Engineer: The target is a secretion system C-terminal sorting domain-containing protein from unclassified Bacteroidota, possibly just one domain of it.

Its sequence is: MSYNITFGINVITTGNENIFTEKQNISVFPNPSVTHTTINFSNPNNERFSLIIFNPIGQVVSKIDGIKNNSIRINTKDLKSGVYFFQLQNQYGIAGNGKFIRE

The starting nanobody is: QVQLQESGGGLVQAGGSLRLSCAASGRTFSIKSVGWFRQAPGKEREFVAAINWSIGITYDADSVKGRFAISRDNAKNTVYLQMNSLKPEDTAVYYCAARGRPVLSADSEDYDYWGQGTQVTVSS

The predicted pose of the binder on its target:
């Protein structure tokens, strides 16, 4: 099962198709994850992004700085089972957010 | 004080594999994240991969995605870089680096401790 999370006024989610939405179209696959998941987002201008990952009670468990591409592969093998939230930020602030499930 | 020692470099034919190790010693409890960087002759140091020490979340550069995998063994205070499907373009000195914050960074300037490097040469 996969969930596609898109930020903006137009949200399109059917399996893994989300190419036609605007602004910071974020997808997370596979989700739920067993060993890994990948966060994909639009970065046509090669901007620098940060990703912040939170556990279910809102504590920051990891942050990734200096992201210049449009894809972030996360190894989830050692994470405890549960729901994790994330926030994608650029120089202007929060560019998007979402969640993934570690089974 | 943290000391990092890379090992596992060498000469390998294109398409081959190597596993690099980065052994940490000293005040290892202060290590919160570890990264691998590489530098080829005449080029700037390039980010390869990073891992959060405690929870194991990783981030890989696009140039190595799908081919390289960073991992760690906290009991041995060691981080690994598994390098598969090696290409001549992967030829470089590989460095491990550590920082005292659980924030992964692709920027080499954010890392506090550095190893001496290990040479990887991929022949065609």
């Amino acid at each position: 099962m996969s969930y596609n999370i898109t930020f903006g006024i137009n949200v399109i989610t059917t399996g893994n198709e989300n190419i036609f939405t605007e602004k910071q179209n974020i997808s997370v696959f596979p989700n739920p994850s067993v060993t890994h998941t990948t966060i994909n987002f639009s970065n046509p201008n090669n901007e620098r992004f940060s990703l912040i990952i939170f556990n279910p009670i809102g504590q920051v468990v990891s942050k990734i700085d200096g992201i210049k591409n449009n894809s972030i592969r996360i190894n989830t093998k050692d994470l405890k089972s549960g729901v994790y939230f994330f926030q994608l930020q650029n120089q202007y602030g929060i560019a998007g957010n979402g969640k993934f499930i570690r089974e | 004080q943290v000391q990092l020692q890379e090992s596992g470099g060498g000469l390998v034919q294109a398409g081959g594999s190597l596993r690099l190790s980065c052994a940490a010693s000293g005040r290892t409890f202060s290590i919160k994240s570890v990264g691998w960087f590489r530098q080829a002759p005449g080029k700037e140091r390039e980010f390869v991969a990073a891992i959060n020490w405690s929870i194991g979340i990783t981030y890989d550069a696009d140039s190595v995605k799908g081919r390289f995998a960073i991992s760690r063994d906290n009991a041995k205070n060691t981080v690994y870089l598994q390098m598969n499907s090696l290409k001549p373009e992967d030829t470089a000195v590989y460095y491990c680096a550590a920082r005292g914050r659980p924030v992964l960074s692709a920027d080499s300037e954010d890392y506090d401790y550095w190893g001496q490097g290990t040479q990887v040469t991929v022949s065609s």

Where do they meet?

Analyst: At a site made mostly of strands, where hydrophobic target residues such as Ile53, Ile64 and Ile74 lie among charged ones. The binder's CDR2 loop sets Ile57 and Tyr59 against those isoleucines. In CDR3, Leu104 and Ala106 pair with the target's backbone along Lys63 to Asp65, and Asp107 forms a salt bridge with target Arg48. Numbering is sequential along each chain. All structures and binding effects here are computational predictions, not experimental measurements.

Engineer: Call the best design so far the parent. What do Y59R and L104Q do to the starting one?

Analyst: Computed binding goes down. The parent's Tyr59 lies against target Ile64 and Ile67 and hydrogen-bonds to Asn69, while binder Leu104 also touches Ile64. Polar replacements probably suit that greasy patch less well, but the design has no reliable placement, so its contacts are unknown.

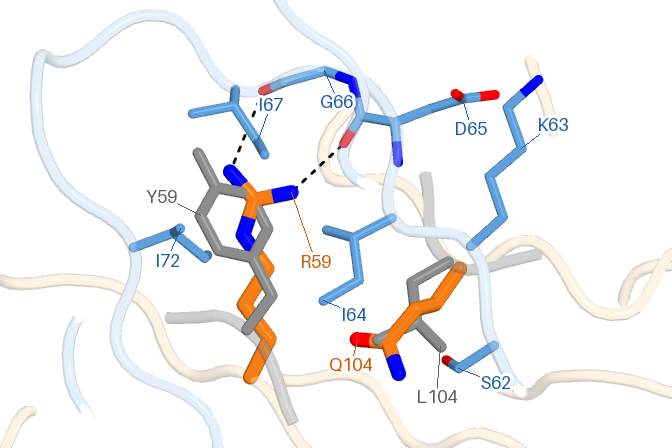
Y59R and L104Q near target Ile64 and Ile67, with old side chains gray, new ones orange and target residues blue. The close-ups each come from a single predicted structure, whose polar contacts are dashed; the description keeps to bonds found in a majority of the models.

Engineer: What about T58S in CDR2?

Analyst: The predicted effect is positive, and this becomes the parent. Binder Thr58 only grazes the target, whereas Ser58 makes a backbone hydrogen bond with target Asn75. Losing the methyl branch may let the backbones align. Nearby, binder Ile57 trades target Ile53 for Ser62, and binder Asn52 loses its hydrogen bond to that serine.

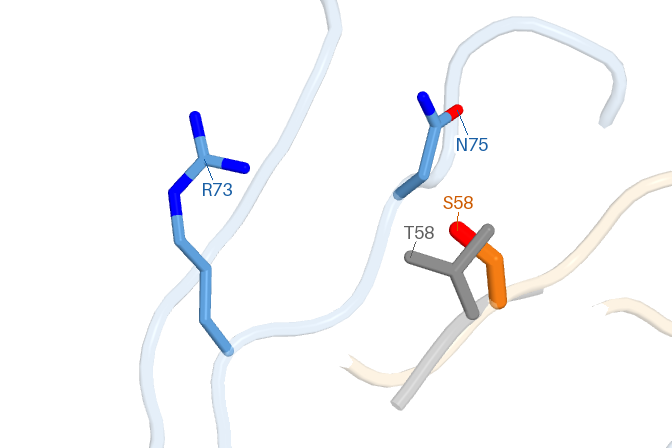
T58S with target Arg73 and Asn75.

Engineer: And N52F together with S58D?

Analyst: The modelled interaction gets much weaker, leaving no dependable bound structure. The parent's Asn52 just brushes target Val61 and Ser62, and its Ser58 pairs with target Asn75. A bulky ring or a new charge could disturb that close approach, but their effects cannot be separated.

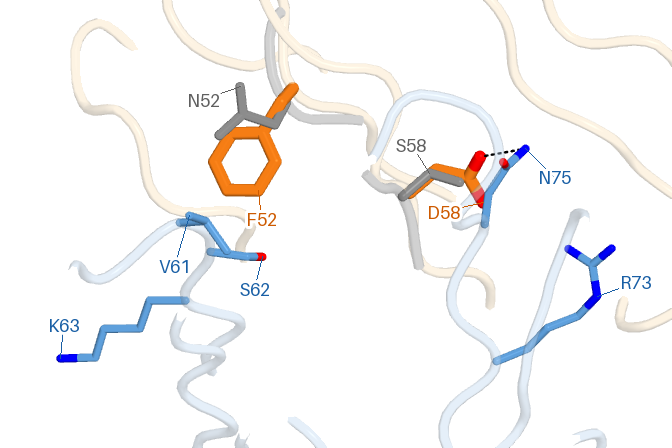
N52F and S58D near target Val61, Ser62 and Asn75.

Engineer: How do I57F and Y59D fare?

Analyst: They are predicted to be strongly deleterious. In the parent, Ile57 meets target Ser62, and Tyr59 covers target Ile64, Ile67 and Ile72. The new arrangement is uncertain. Aspartate is probably a poor cover for isoleucines, and phenylalanine may also be too large.

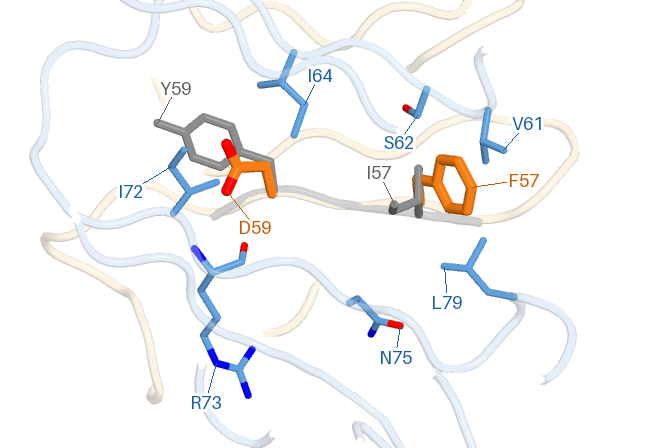
I57F and Y59D overlaid on the parent's pose, near target Ser62, Ile64 and Ile72.

Engineer: In CDR3, what follows from L104I and S105Y?

Analyst: The predicted effect is negative, and the binder's position becomes unclear. Its Leu104 normally makes backbone hydrogen bonds with target Lys63 and Asp65, while its Ser105 hardly reaches Asp65. Isoleucine stays hydrophobic but branches nearer the backbone, so either that shape or the tyrosine's bulk might hinder the pairing.

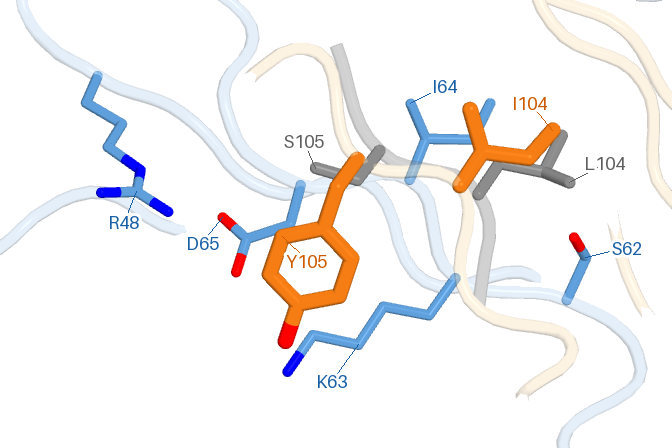
L104I and S105Y beside target Lys63, Ile64 and Asp65.

Engineer: What does I57R do alone?

Analyst: Computed binding goes down sharply. Binder Ile57 rests against target Ser62, close to the target's Ile74 and Leu79. Arginine yields no trustworthy placement, plausibly because a long, charged side chain fits badly in these largely nonpolar surroundings.

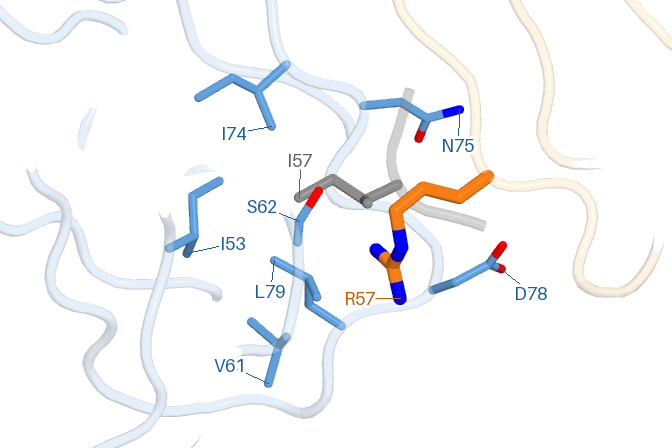
I57R among target Ser62, Ile74, Asp78 and Leu79.

Engineer: And the smaller, uncharged substitution I57N?

Analyst: That too has a strongly negative predicted effect, with no clear contacts to replace the one with target Ser62. Charge and length therefore cannot explain both results. A likelier common factor is the cost of taking a polar group out of water without giving it hydrogen-bond partners.

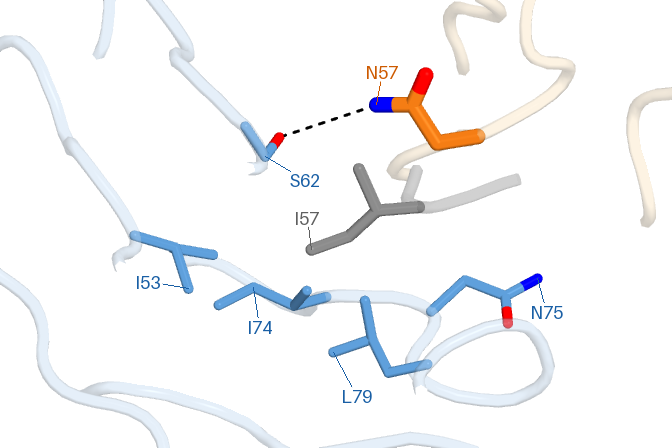
I57N with target Ile53, Ser62, Ile74 and Leu79.

Engineer: How does S58N compare with the parent?

Analyst: The modelled interaction gets weaker. Binder Asn58 keeps the backbone hydrogen bond with target Asn75 and adds packing there, while binder Ala106 loses touch with target Gly66. The local contacts do not explain the decline.

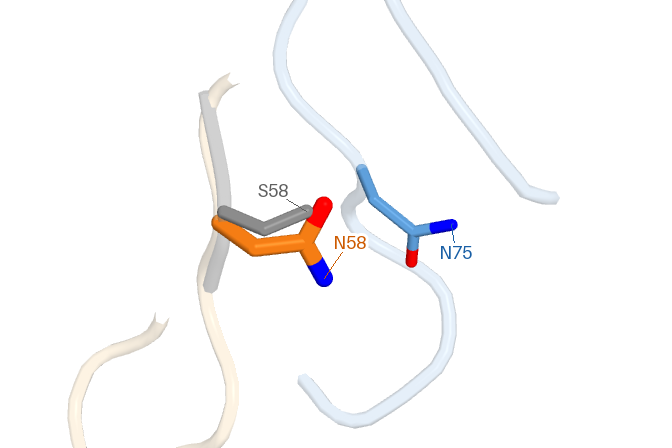
S58N next to target Asn75.

Engineer: What happens with I57P and V103T?

Analyst: Computed binding goes up substantially, and both substitutions carry forward. Binder Pro57 retains the contact with target Ser62 and adds Ile74 and Leu79. Binder Thr103 touches target Lys63, as valine does.

The whole binder shifts. Its Tyr59 gains target Ile53 and Ile74 and a hydrogen bond to Ser62, while leaving Ile67. Binder Ile55 and Asp62 let go of target Val61 and Asn69, respectively. Proline's compact, rigid ring may seat CDR2 better on the hydrophobic patch, though neither substitution can take the credit alone.

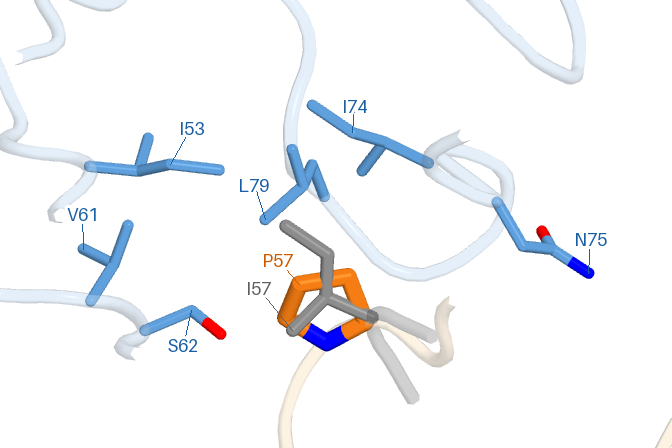
I57P with target Ser62, Ile74 and Leu79.

Engineer: What about W53P, S54R and P102F?

Analyst: The combination is predicted to be beneficial and becomes the parent. None of these positions holds a lasting target contact before or after, and the gain elsewhere is binder Asp62 meeting target Thr38. An effect on loop shape is possible, but the contacts leave the cause open.

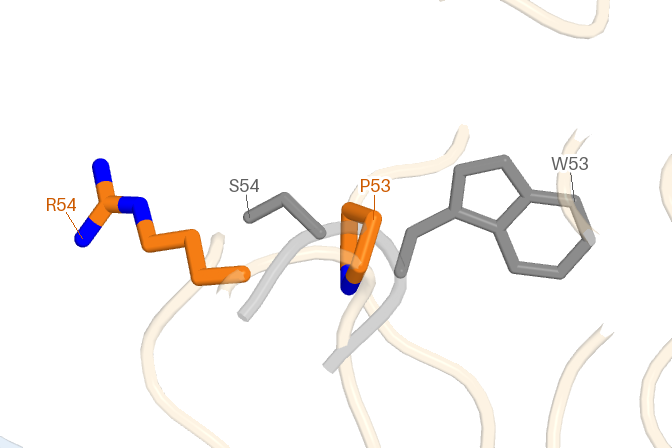
W53P and S54R, with no target residue close enough to draw.

Engineer: Suppose that parent takes P57D, T103F and A106S.

Analyst: The modelled interaction gets far weaker, with no credible docking. The parent's Thr103 and Ala106 meet target Lys63 and Asp65, and its Pro57 reaches target Ile74 and Leu79. A carboxylate in place of proline fits the earlier trouble with polar groups there, although the CDR3 substitutions may contribute.

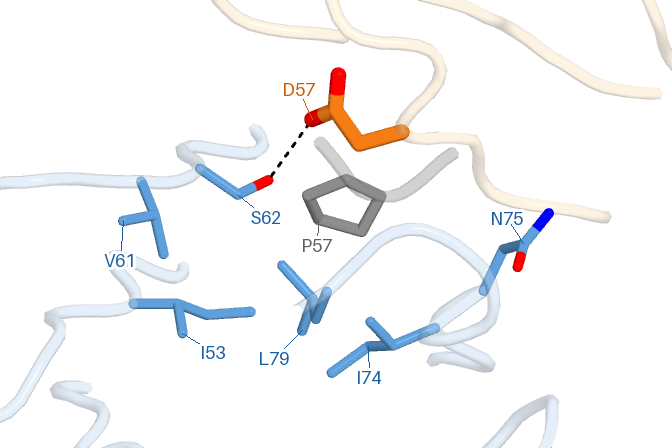
P57D near target Ser62, Ile74 and Leu79.

Engineer: What do L104R and S105K give?

Analyst: A large drop in computed binding, and an unresolved interface. Binder Leu104 and Ser105 lie against target Ile64 and Asp65 in the parent. Positive charges might seem to suit that aspartate, but target Arg48 and Lys63 are nearby and could repel them. Leucine's hydrophobic fit is probably lost too.

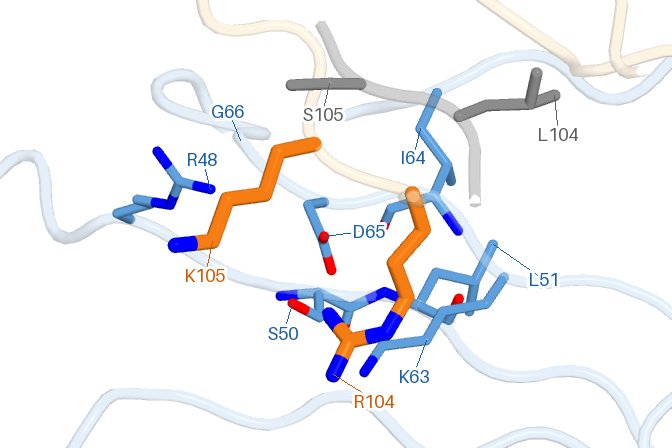
L104R and S105K overlaid on the parent's pose, near target Arg48, Lys63, Ile64 and Asp65.

Engineer: How about Y59K, A106V and D110E?

Analyst: Together they are predicted to be highly deleterious, and the new contacts cannot be assigned. Lysine removes the ring spanning target Ile53, Ile64, Ile72 and Ile74, a plausible cause. However, valine also adds a branch beside the backbone bond to target Asp65, and glutamate lengthens a side chain salt-bridged to target Arg48.

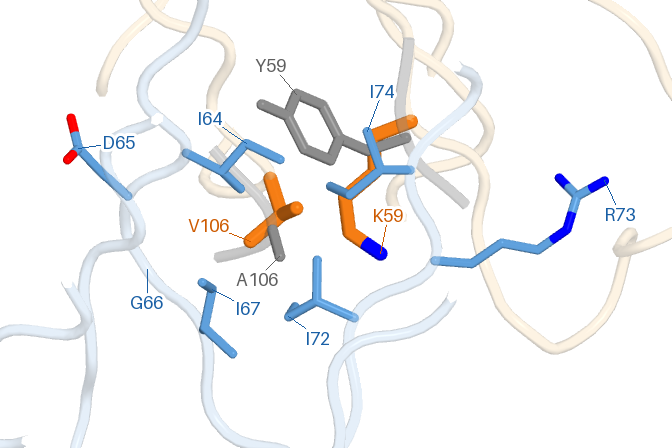
Y59K and A106V with target Ile64, Asp65, Ile72 and Ile74.

Engineer: And P57I combined with T103P?

Analyst: Computed binding goes down steeply, without a well-defined complex. Restoring isoleucine may undo proline's fit against target Ile74 and Leu79. Meanwhile, proline replaces the threonine touching target Lys63 and could bend CDR3 just before its paired backbone. Either might be responsible.

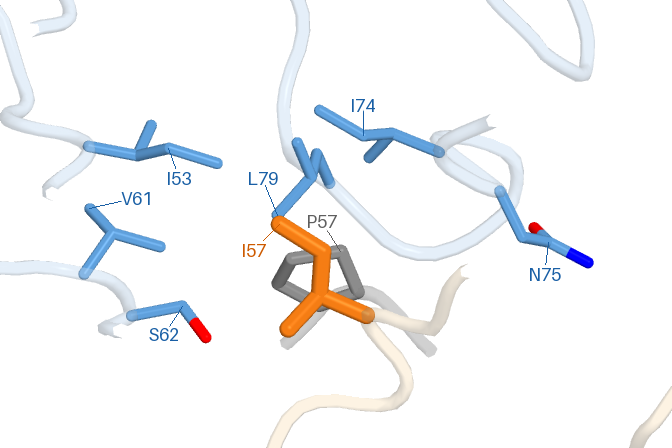
P57I beside target Ser62, Ile74 and Leu79.

Engineer: What does the single substitution A106L do?

Analyst: Its predicted effect is negative. Leucine keeps alanine's backbone bond with target Asp65 and reaches Ile64 and Ile67, and binder Thr103 gains contacts too. But binder Phe47 loses target Ile72, binder Tyr59 loses target Ile53, and binder Asp60 loses its backbone bond with target Arg73. Extra bulk here appears to cost the fit elsewhere.

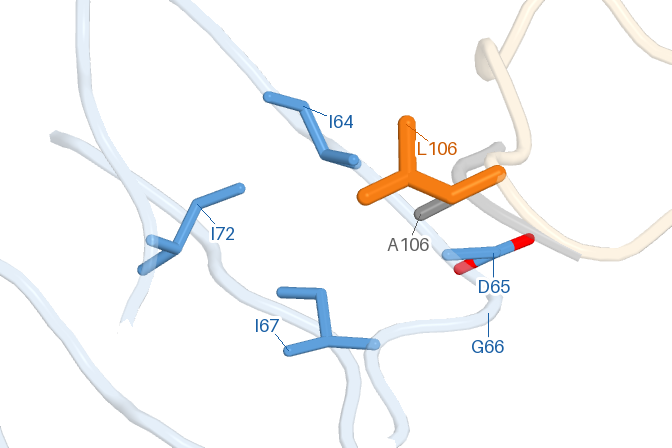
A106L with target Ile64, Asp65 and Ile67.

Engineer: What comes of P57I, S58K and L104E?

Analyst: The modelled interaction gets much weaker. Binder Ile57 lacks proline's contact with target Ile74, while binder Lys58 keeps the backbone bond to target Asn75. Binder Glu104 still pairs with target Asp65 but no longer with Lys63, and sets a charged side chain against Ile64.

CDR3 gains hydrogen bonds to target Asp65 and Gly66, but binder Phe47, Tyr59 and Asp62 all lose packing. Those losses may outweigh the gains, though no single substitution is isolated.

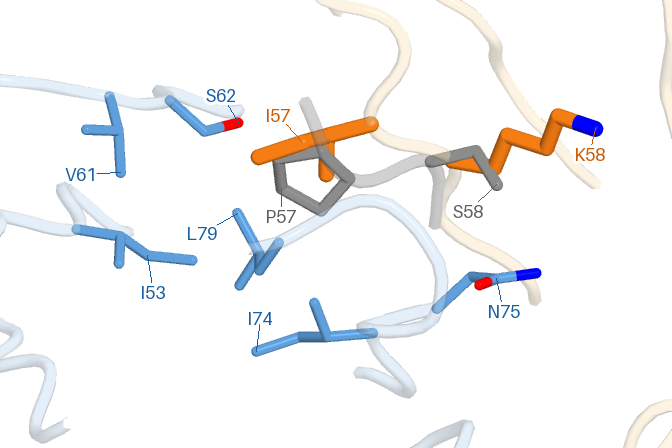
P57I and S58K near target Ser62, Ile74, Asn75 and Leu79.

Engineer: And L104R with D107N and D110E?

Analyst: The predicted effect is strongly negative, and the bound geometry is uncertain. The parent's Asp107 forms salt bridges with target Arg48 and Lys68, and its Asp110 also engages Arg48. Neutralizing one acid and lengthening the other could weaken that network, while arginine again replaces the leucine against target Ile64.

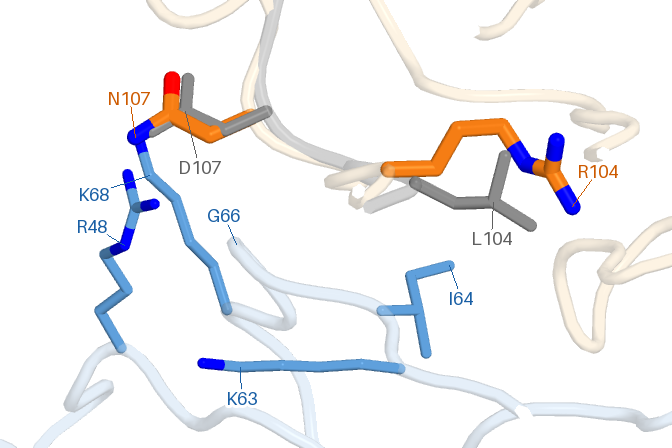
L104R and D107N overlaid on the parent's pose, near target Arg48, Ile64 and Lys68.

Engineer: Which design comes out best overall?

Analyst: The one carrying W53P, S54R, I57P, T58S, P102F and V103T, whose predicted binding is far stronger than the starting nanobody's.

Its sequence is: QVQLQESGGGLVQAGGSLRLSCAASGRTFSIKSVGWFRQAPGKEREFVAAINPRIGPSYDADSVKGRFAISRDNAKNTVYLQMNSLKPEDTAVYYCAARGRFTLSADSEDYDYWGQGTQVTVSS

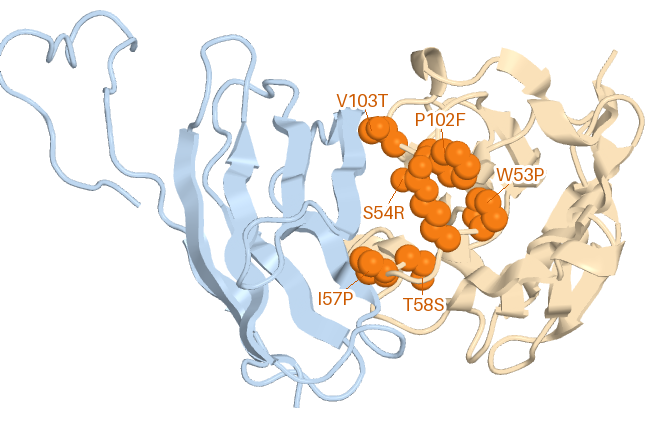
The whole final complex, with the target pale blue, the binder pale orange and side chains that differ from the start as orange spheres.

Engineer: So what does this target want from a binder?

Analyst: The predictions favor a covered hydrophobic patch flanked by backbone pairing. In CDR2, that means compact, nonpolar Pro57 against target Ile74 and Leu79, small Ser58 paired with target Asn75, and aromatic Tyr59 across the isoleucines. The framework joins in, with Phe47 on target Ile72 and Asp60 holding target Arg73 through both backbone and charge.

In CDR3, they favor hydrophobic Leu104 over target Ile64 and a small Ala106, with their backbones bonded to the target strand. The binder's acidic Asp107 and Asp110 complement the basic patch at target Arg48 and Lys68. Support for binder Pro57, Tyr59, Leu104 and these acids rests on contacts and combined substitutions, so their individual shares are uncertain.

The clearest things to avoid, from single substitutions, are arginine or asparagine at binder position 57, threonine or asparagine in place of Ser58, and leucine's bulk at 106. Combined substitutions also argue against charges at 59 and 104. The predictions favor side chains that let both loops and the framework stay seated together over those that merely add local contacts.